# Reshaping a nanobody's loops against RsfS

The target is ribosomal silencing factor RsfS from Bacteroidia, a member of a protein family that keeps the ribosomal subunits from joining. The site spans several strands and a neighboring helix and loops, and it is rich in aromatic side chains.

Target sequence: MLKTEQVVNKIIEALEDNKAHRIVKIDLRKIENCFCSFFVICHGTSGTHIAGLTDAVEEKVREDLDERPFHIEGLNAAQWVVVDYGDIVVHIFEKELRDYYQLEDFWADAQITEIAGEPEMLTYSGYHTTNGTN

Starting nanobody: QVQLQESGGGLVQAGGSLRLSCAASERLSSLLSVGWYRQAPGKEREFVATINGNGRPRYADSVKGRFTISRDNAKNTVYLQMNSLKPEDTAVYYCAADRITRSGIDYYWGQGTQVTVSS

A model of the two together, with the target as the first chain:
């Protein structure tokens, strides 16, 4: 298993263990001229949860793989945190901002894998079937 | 590197209107969002409004109903129409943009434009 894939898997494990919602892996390796290999996208339920998810990813990747991010952006507000591992970029959103930016739709041709995460609390409202339309 | 140039600031009486412009050096469609933040003296910079690549706006509660953000893709320009201005809207207004890059998300800021609302 490539080192990058080991890091992605560890990031996803940390997010799953800490109850992240709707974890999505975007595989960019087949996109021509792409400058990173993976995006990992999820959301948390509160600023405290988002900060906790960030800490969990950092800790697990450091402890298990001795890897550290080059940069972490947005942690003070904890509404959209970006954890930059260079070849892997992790996006941890509050739900409203995730729905606003729709980062998953930015690369129409990328391979997208949704990992089982915490289900959305509002699926009964019907908005679930209209996600991806703006 | 994305360059952002604000214009349209100035002095206006309470209840008046101003229109801010932010010209971007790249196509707006290559940016996740473009928006406005403001900073009053002695206060932290605060979110005002953004518009994403699909044209969907988002506003701070303090400006909803009074401010309208819009974009003109042909001119690579984002506008902030500010109506019913209040003295508490006095601040330096900064244009800001987010772009996906090799290192994750890059954030770009303009130099700011002063808006002063007199009573």
């Amino acid at each position: 298993m490539l080192k990058t894939e080991q890091v992605v898997n560890k990031i996803i494990e940390a997010l799953e263990d800490n109850k992240a919602h709707r974890i999505v892996k975007i595989d960019l390796r087949k996109i021509e001229n792409c400058f990173c290999s993976f995006f990992v996208i999820c959301h948390g339920t509160s600023g405290t949860h988002i900060a906790g998810l960030t800490d969990a990813v950092e800790e697990k990747v450091r402890e298990d793989l001795d890897e550290r991010p080059f940069h972490i952006e947005g942690l003070n507000a904890a509404q959209w945190v970006v954890v930059d591992y260079g070849d892997i970029v992790v996006h941890i959103f509050e739900k409203e901002l995730r729905d606003y930016y729709q980062l998953e739709d930015f690369w129409a041709d990328a391979q997208i894998t949704e990992i089982a995460g915490e289900p959305e609390m509002l699926t009964y409202s019907g908005y679930h079937t209209t996600n991806g339309t703006n | 590197q994305v360059q952002l140039q604000e214009s349209g600031g100035g002095l206006v009486q309470a209840g008046g209107s101003l229109r801010l412009s932010c010209a971007a050096s790249e196509r707006l469609s290559s940016l996740l969002s473009v928006g406005w933040y403001r900073q009053a003296p002695g206060k932290e910079r605060e979110f005002v409004a953004t518009i994403n690549g699909n044209g969907r706006p988002r506003y701070a509660d303090s400006v909803k109903g009074r401010f309208t953000i819009s974009r003109d893709n042909a001119k690579n320009t984002v506008y902030l129409q500010m109506n019913s201005l209040k003295p508490e809207d006095t601040a330096v207004y900064y244009c800001a943009a987010d772009r996906i890059t090799r290192s994750g998300i890059d954030y770009y800021w303009g130099q700011g434009t002063q808006v002063t609302v007199s009573s």

All structures and binding effects here come from computation, and none has been measured. Residues are numbered sequentially along each chain, without an antibody numbering scheme.

In the starting design, CDR2 gathers around target Tyr100, while Leu32 of CDR1 rests against target Trp80, Tyr101 and Phe106. CDR3 covers a hydrophobic surface that includes target Phe35, Phe39 and Trp107. Each design is built from the current lead, meaning the best so far, and compared with it.

## Arginine 102 to leucine and serine 103 to tyrosine

Swapping arginine 102 to leucine and serine 103 to tyrosine in CDR3 is computed to be unfavorable. Arg102 had lain against target Phe35 and hydrogen-bonded to its backbone, while Ser103 grazed target Asp84. Leucine's side chain cannot hydrogen-bond, which may matter, but the design has no reliable pose to inspect.

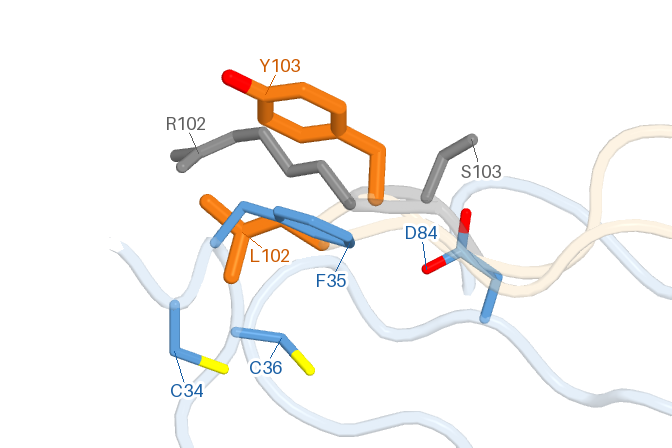
Arginine 102 to leucine and serine 103 to tyrosine are overlaid on the earlier pose, with old side chains gray, new ones orange, and target residues, including Phe35 and Asp84, blue. These views use one predicted model apiece and draw its polar contacts as dashes; the description keeps to bonds found in a majority of the models.

## Proline 57 to threonine and arginine 102 to leucine

With proline 57 to threonine and arginine 102 to leucine, the nanobody is predicted to bind worse. Pro57 in CDR2 only brushed target Tyr100, and the new contacts are uncertain. The arginine swap, shared with the previous design, is a suspect, though neither design isolates it.

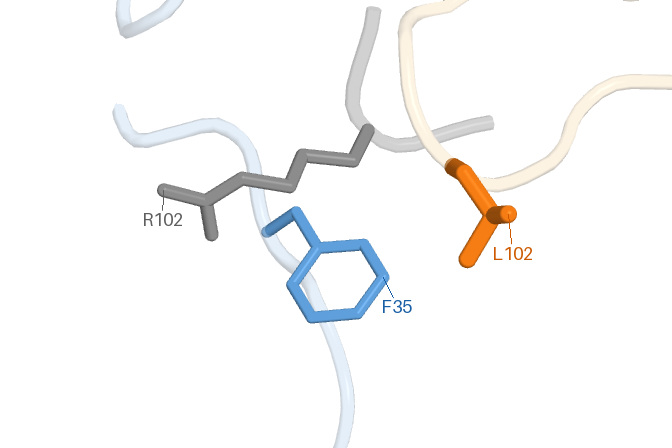
Arginine 102 to leucine is shown beside target Phe35.

## Threonine 50 to glutamate

Threonine 50 to glutamate in CDR2 leaves predicted binding about the same. Hydrogen bonds to target Tyr100 give way to packing, and the nanobody shifts. Its Arg102 gains a hydrogen bond to the backbone of target Gly86, while its Leu32 leaves target Phe106 and its Ile51 loses a backbone bond to target Tyr100. These changes may offset one another, and the swap is not kept.

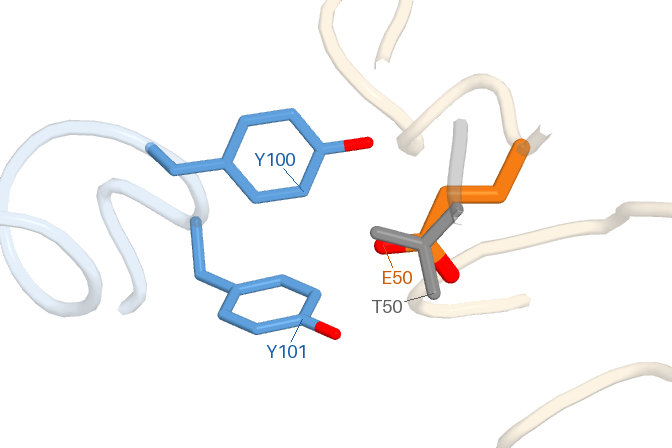
Threonine 50 to glutamate is shown with target Tyr100 and Tyr101.

## Tyrosine 107 to phenylalanine

Tyrosine 107 to phenylalanine gives a poorer predicted binder. This CDR3 tyrosine had no consistent contact with the target, and without its hydroxyl the nanobody cannot be placed reliably. The contacts do not explain the result.

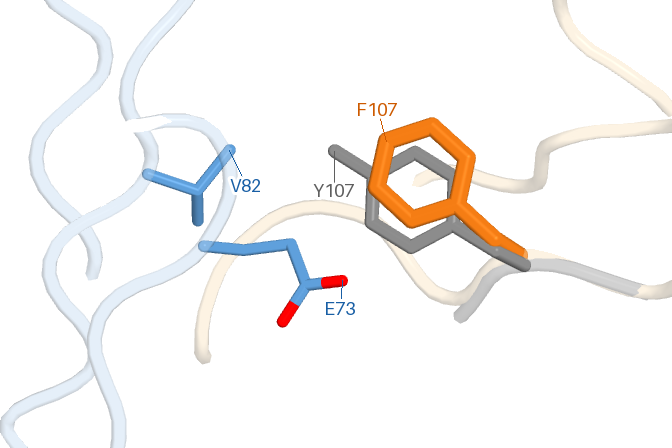
Tyrosine 107 to phenylalanine is overlaid on the earlier pose, with target Glu73 and Val82.

## Isoleucine 100 to leucine

Isoleucine 100 to leucine in CDR3 is computed to be roughly neutral. Leucine still meets target Phe39 and Trp107 but trades target Leu103 for Phe35. This hydrophobic patch seems to accept either isomer, and the starting design remains the current lead.

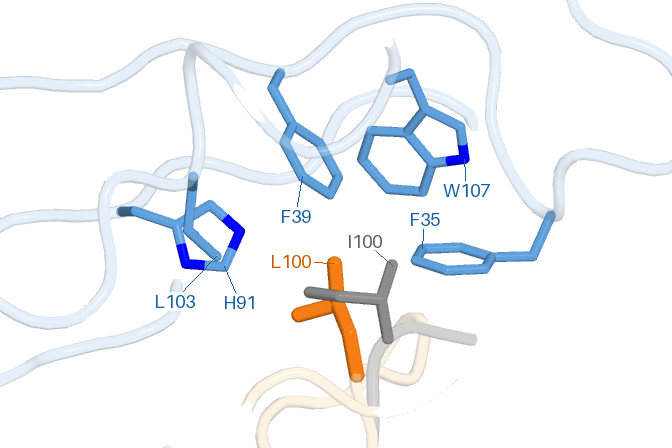
Isoleucine 100 to leucine is shown among target Phe35, Phe39, Leu103 and Trp107.

## Asparagine 52 to threonine and isoleucine 100 to leucine

The design combining asparagine 52 to threonine with isoleucine 100 to leucine is expected to be a weaker binder. Asn52 in CDR2 had packed against target Tyr100 and hydrogen-bonded with it, and no dependable pose emerges after the swaps. Since leucine alone is neutral, suspicion falls on threonine, whose branch next to the backbone may fit poorly.

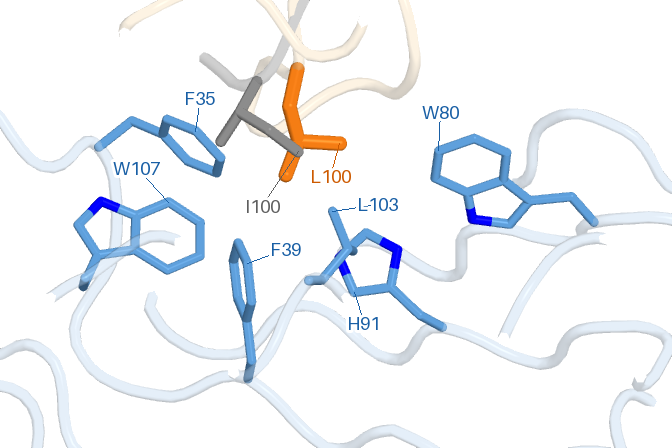
Isoleucine 100 to leucine is shown with target Phe35, Phe39, Trp80 and Trp107.

## Proline 57 to methionine and isoleucine 100 to tyrosine

Proline 57 to methionine plus isoleucine 100 to tyrosine is computed to be unfavorable. The resulting pose is too uncertain to read. Tyrosine may be too bulky or polar for isoleucine's place among target Phe39, Leu103 and Trp107, but removing proline could also loosen CDR2.

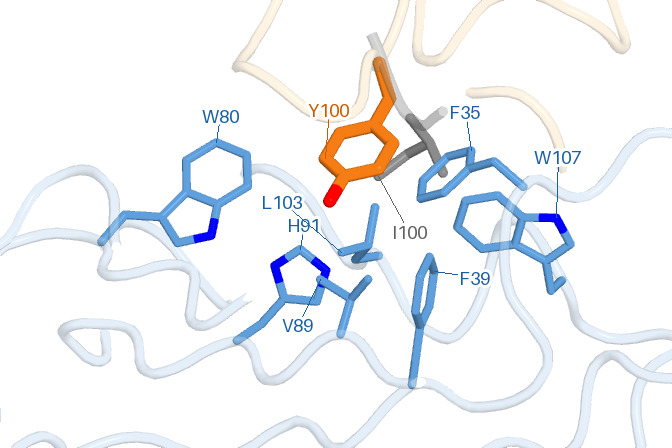
Isoleucine 100 to tyrosine is shown amid target Phe35, Phe39, Leu103 and Trp107.

## Isoleucine 105 to proline

With isoleucine 105 to proline in CDR3, the design is predicted to bind better and becomes the current lead. Isoleucine touched target Trp80 and His91, whereas proline keeps only Trp80. Elsewhere, binder Ile100 reaches that same tryptophan, and binder Arg102 settles against target Asp84 in a salt bridge.

Proline restricts the backbone, so it may hold CDR3 in a shape that favors these contacts. That apparently outweighs the losses: binder Leu32 parts from target Phe106, and binder Asn52 and Arg56 give up backbone hydrogen bonds to target Tyr100.

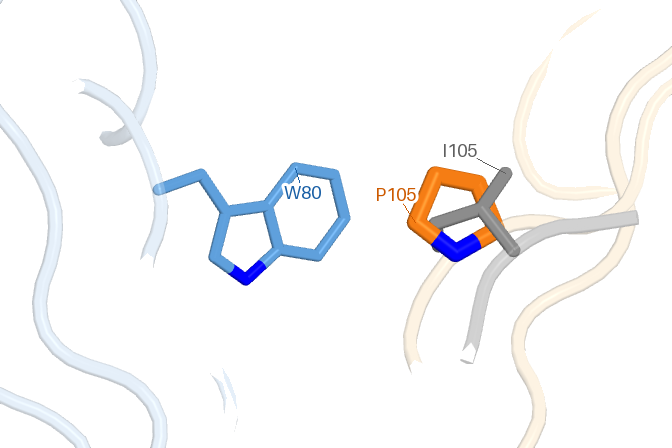
Isoleucine 105 to proline is shown at target Trp80, with the old binder overlaid on the new pose.

## Asparagine 52 to serine, aspartate 98 to glutamate and threonine 101 to serine

Together, asparagine 52 to serine, aspartate 98 to glutamate and threonine 101 to serine make a better predicted binder, and all carry forward. In CDR3, Asp98 scarcely reached target Tyr101, but glutamate, longer by a methylene, packs against it and forms a hydrogen bond. That is a plausible source of the gain, though it is not tested alone.

Binder Ser52 stays against target Tyr100, bonding through its own backbone where asparagine bonded to the target's. Binder residue 101 still only skims target Phe35. The nanobody's Leu32 regains target Phe106, while its Arg102 stops packing against target Gly86.

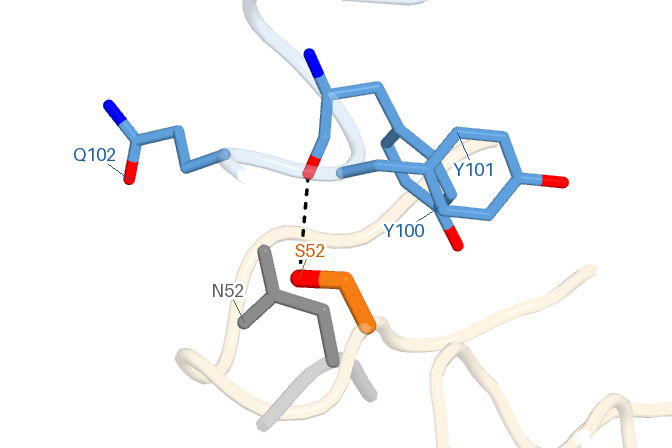
Asparagine 52 to serine is shown with target Tyr100, Tyr101 and Gln102.

## Glycine 53 to arginine and isoleucine 100 to leucine

Glycine 53 to arginine with isoleucine 100 to leucine is computed to be favorable, and this design becomes the current lead. Gly53 in CDR2 made no lasting contact. Arginine hydrogen-bonds to the backbone of target Gln102, lies against target Asp105 and Phe106, and pairs its positive charge with that aspartate.

Binder Leu100 keeps isoleucine's contacts with target Phe35, Trp80 and Leu103 and adds Phe39, Phe106 and Trp107. Binder Arg102 again packs against target Gly86. Leucine's earlier neutrality points toward Arg53 as the cause, but leucine may also fit better in the altered CDR3.

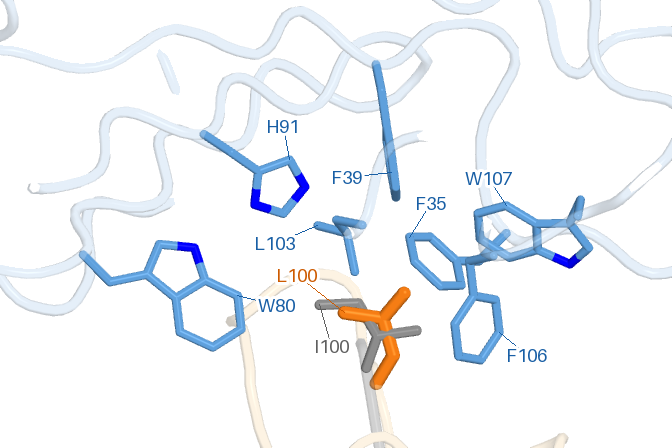
Isoleucine 100 to leucine is shown among target Phe35, Phe39, Trp80, Phe106 and Trp107.

## Isoleucine 51 to leucine and arginine 102 to serine

After isoleucine 51 to leucine and arginine 102 to serine, the nanobody is predicted to bind far worse. Either residue at CDR2 position 51 only grazes target Tyr100. Ser102 still touches target Phe35 but loses the salt bridge to target Asp84 and the bonds to the backbone of Phe35 and Gly86. Binder Leu100 also loses target Phe106. Serine's short reach and lack of charge are the likelier problem.

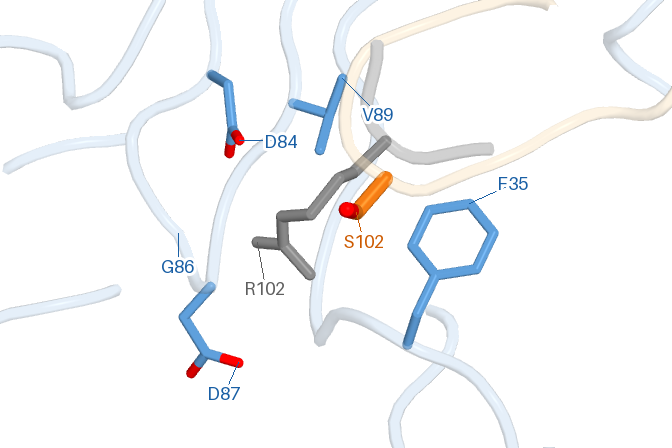
Arginine 102 to serine is shown with target Phe35, Asp84 and Gly86.

## Arginine 56 to tryptophan, arginine 58 to tyrosine and serine 103 to isoleucine

A much weaker binder is expected from arginine 56 to tryptophan, arginine 58 to tyrosine and serine 103 to isoleucine. In CDR2, Trp56 stays against target Tyr100 but lacks arginine's bond to the backbone of target Asp99, while Tyr58 loses steady contact with that tyrosine.

Binder Ile103 leans on target His71, where serine brushed Glu73 and Val82. The nanobody's Arg102 no longer packs against target Asp84, nor its Leu100 against target Phe106. Both loops are disturbed, so no single swap can be blamed.

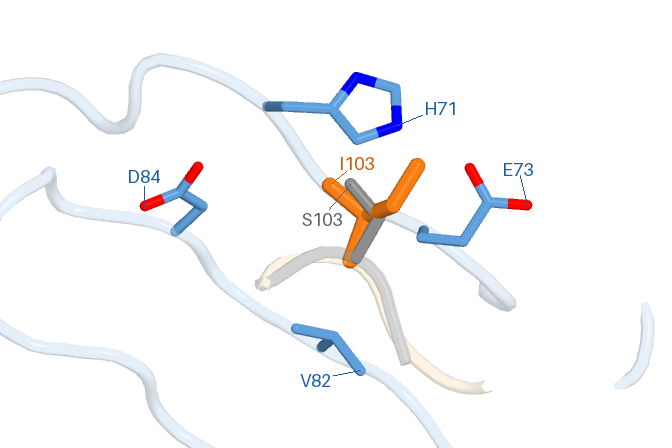
Serine 103 to isoleucine is shown with target His71, Glu73, Val82 and Asp84.

## Arginine 58 to valine and arginine 102 to glutamine

Arginine 58 to valine with arginine 102 to glutamine yields a far poorer predicted binder. Val58 preserves packing with target Tyr100. Gln102 hydrogen-bonds to target Asp84 and the Gly86 backbone, but loses the salt bridge and the bond to target Phe35. Binder Ser103 gains target His71, while binder Leu100 loses target Leu103 and Phe106. Neutral hydrogen bonding may be a poor substitute for arginine's charge, although valine could contribute too.

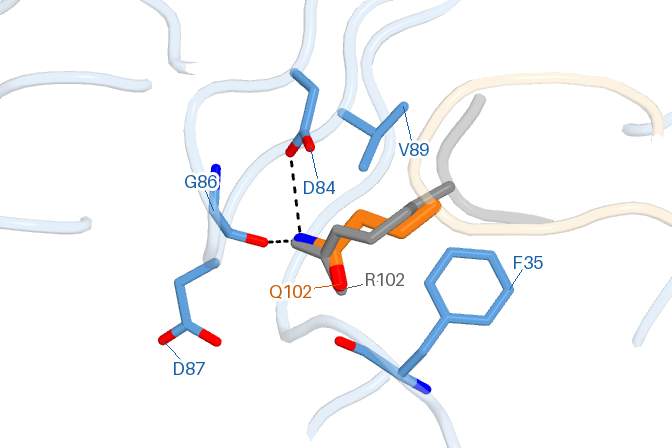
Arginine 102 to glutamine is shown beside target Phe35, Asp84 and Gly86.

## Asparagine 54 to glycine and arginine 56 to isoleucine

With asparagine 54 to glycine and arginine 56 to isoleucine in CDR2, the design is expected to be a stronger binder and becomes the current lead. Gly54 merely brushes target Gln102, to which asparagine hydrogen-bonded. Ile56 remains against target Tyr100 without the bond to target Asp99, and binder Arg53 loses its salt bridge to target Asp105.

These losses do not explain the gain. Glycine might ease the loop's turn, and polar contacts can be worth little when water competes for them.

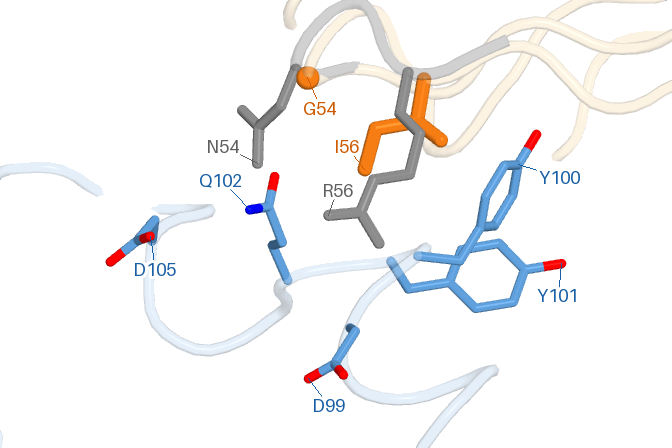
Asparagine 54 to glycine and arginine 56 to isoleucine are shown with target Asp99, Tyr100, Gln102 and Asp105.

## Serine 52 to tyrosine and arginine 102 to lysine

Serine 52 to tyrosine plus arginine 102 to lysine is computed to be strongly unfavorable. Tyr52 touches target Tyr100 and Tyr101, but both it and binder Thr50 lose hydrogen bonding to Tyr100. Lys102 retains the packing and the bond to target Gly86, yet lacks the salt bridge to target Asp84 and the bond to Phe35. Charge alone may not replace arginine's broad, flat guanidinium group, though crowding at position 52 is also plausible.

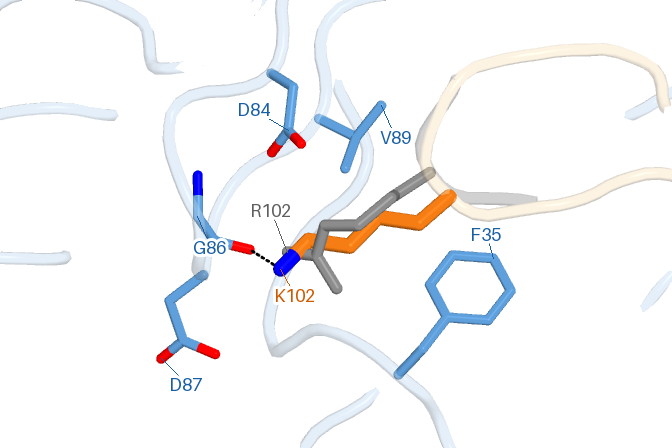
Arginine 102 to lysine is shown with target Phe35, Asp84 and Gly86.

## What RsfS wants from a binder

The best design overall is the one that adds Gly54 and Ile56, having inherited Ser52, Arg53, Glu98, Leu100, Ser101 and Pro105. It is predicted to bind far better than the start.

Final nanobody: QVQLQESGGGLVQAGGSLRLSCAASERLSSLLSVGWYRQAPGKEREFVATISRGGIPRYADSVKGRFTISRDNAKNTVYLQMNSLKPEDTAVYYCAAERLSRSGPDYYWGQGTQVTVSS

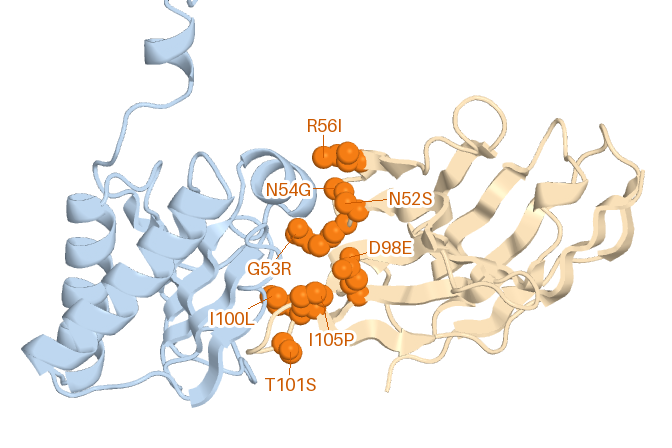
The final complex shows the target in pale blue and the binder in pale orange, with side chains that differ from the start as orange spheres.

In CDR3, the predictions favor arginine at 102, joining target Asp84 to the backbone of Phe35 and Gly86. They also favor an aliphatic residue at 100 for the aromatic patch and proline at 105 against target Trp80, the only gain traced to a single swap. Glutamate at 98 has the length to reach target Tyr101, which CDR1's Leu32 also covers.

In CDR2, the favored arrangement surrounds target Tyr100 with small polar Thr50 and Ser52 and with packing from Ile56 and Arg58. Binder Arg53, followed by glycine, reaches target Phe106 and the Asp105 backbone.

The predictions argue most against replacing binder Arg102: every design that does so fares worse, although each carries another swap. They also discourage phenylalanine at binder position 107 and, less certainly, threonine or tyrosine at 52, tyrosine at 100, and aromatics at 56 and 58 combined with isoleucine at 103.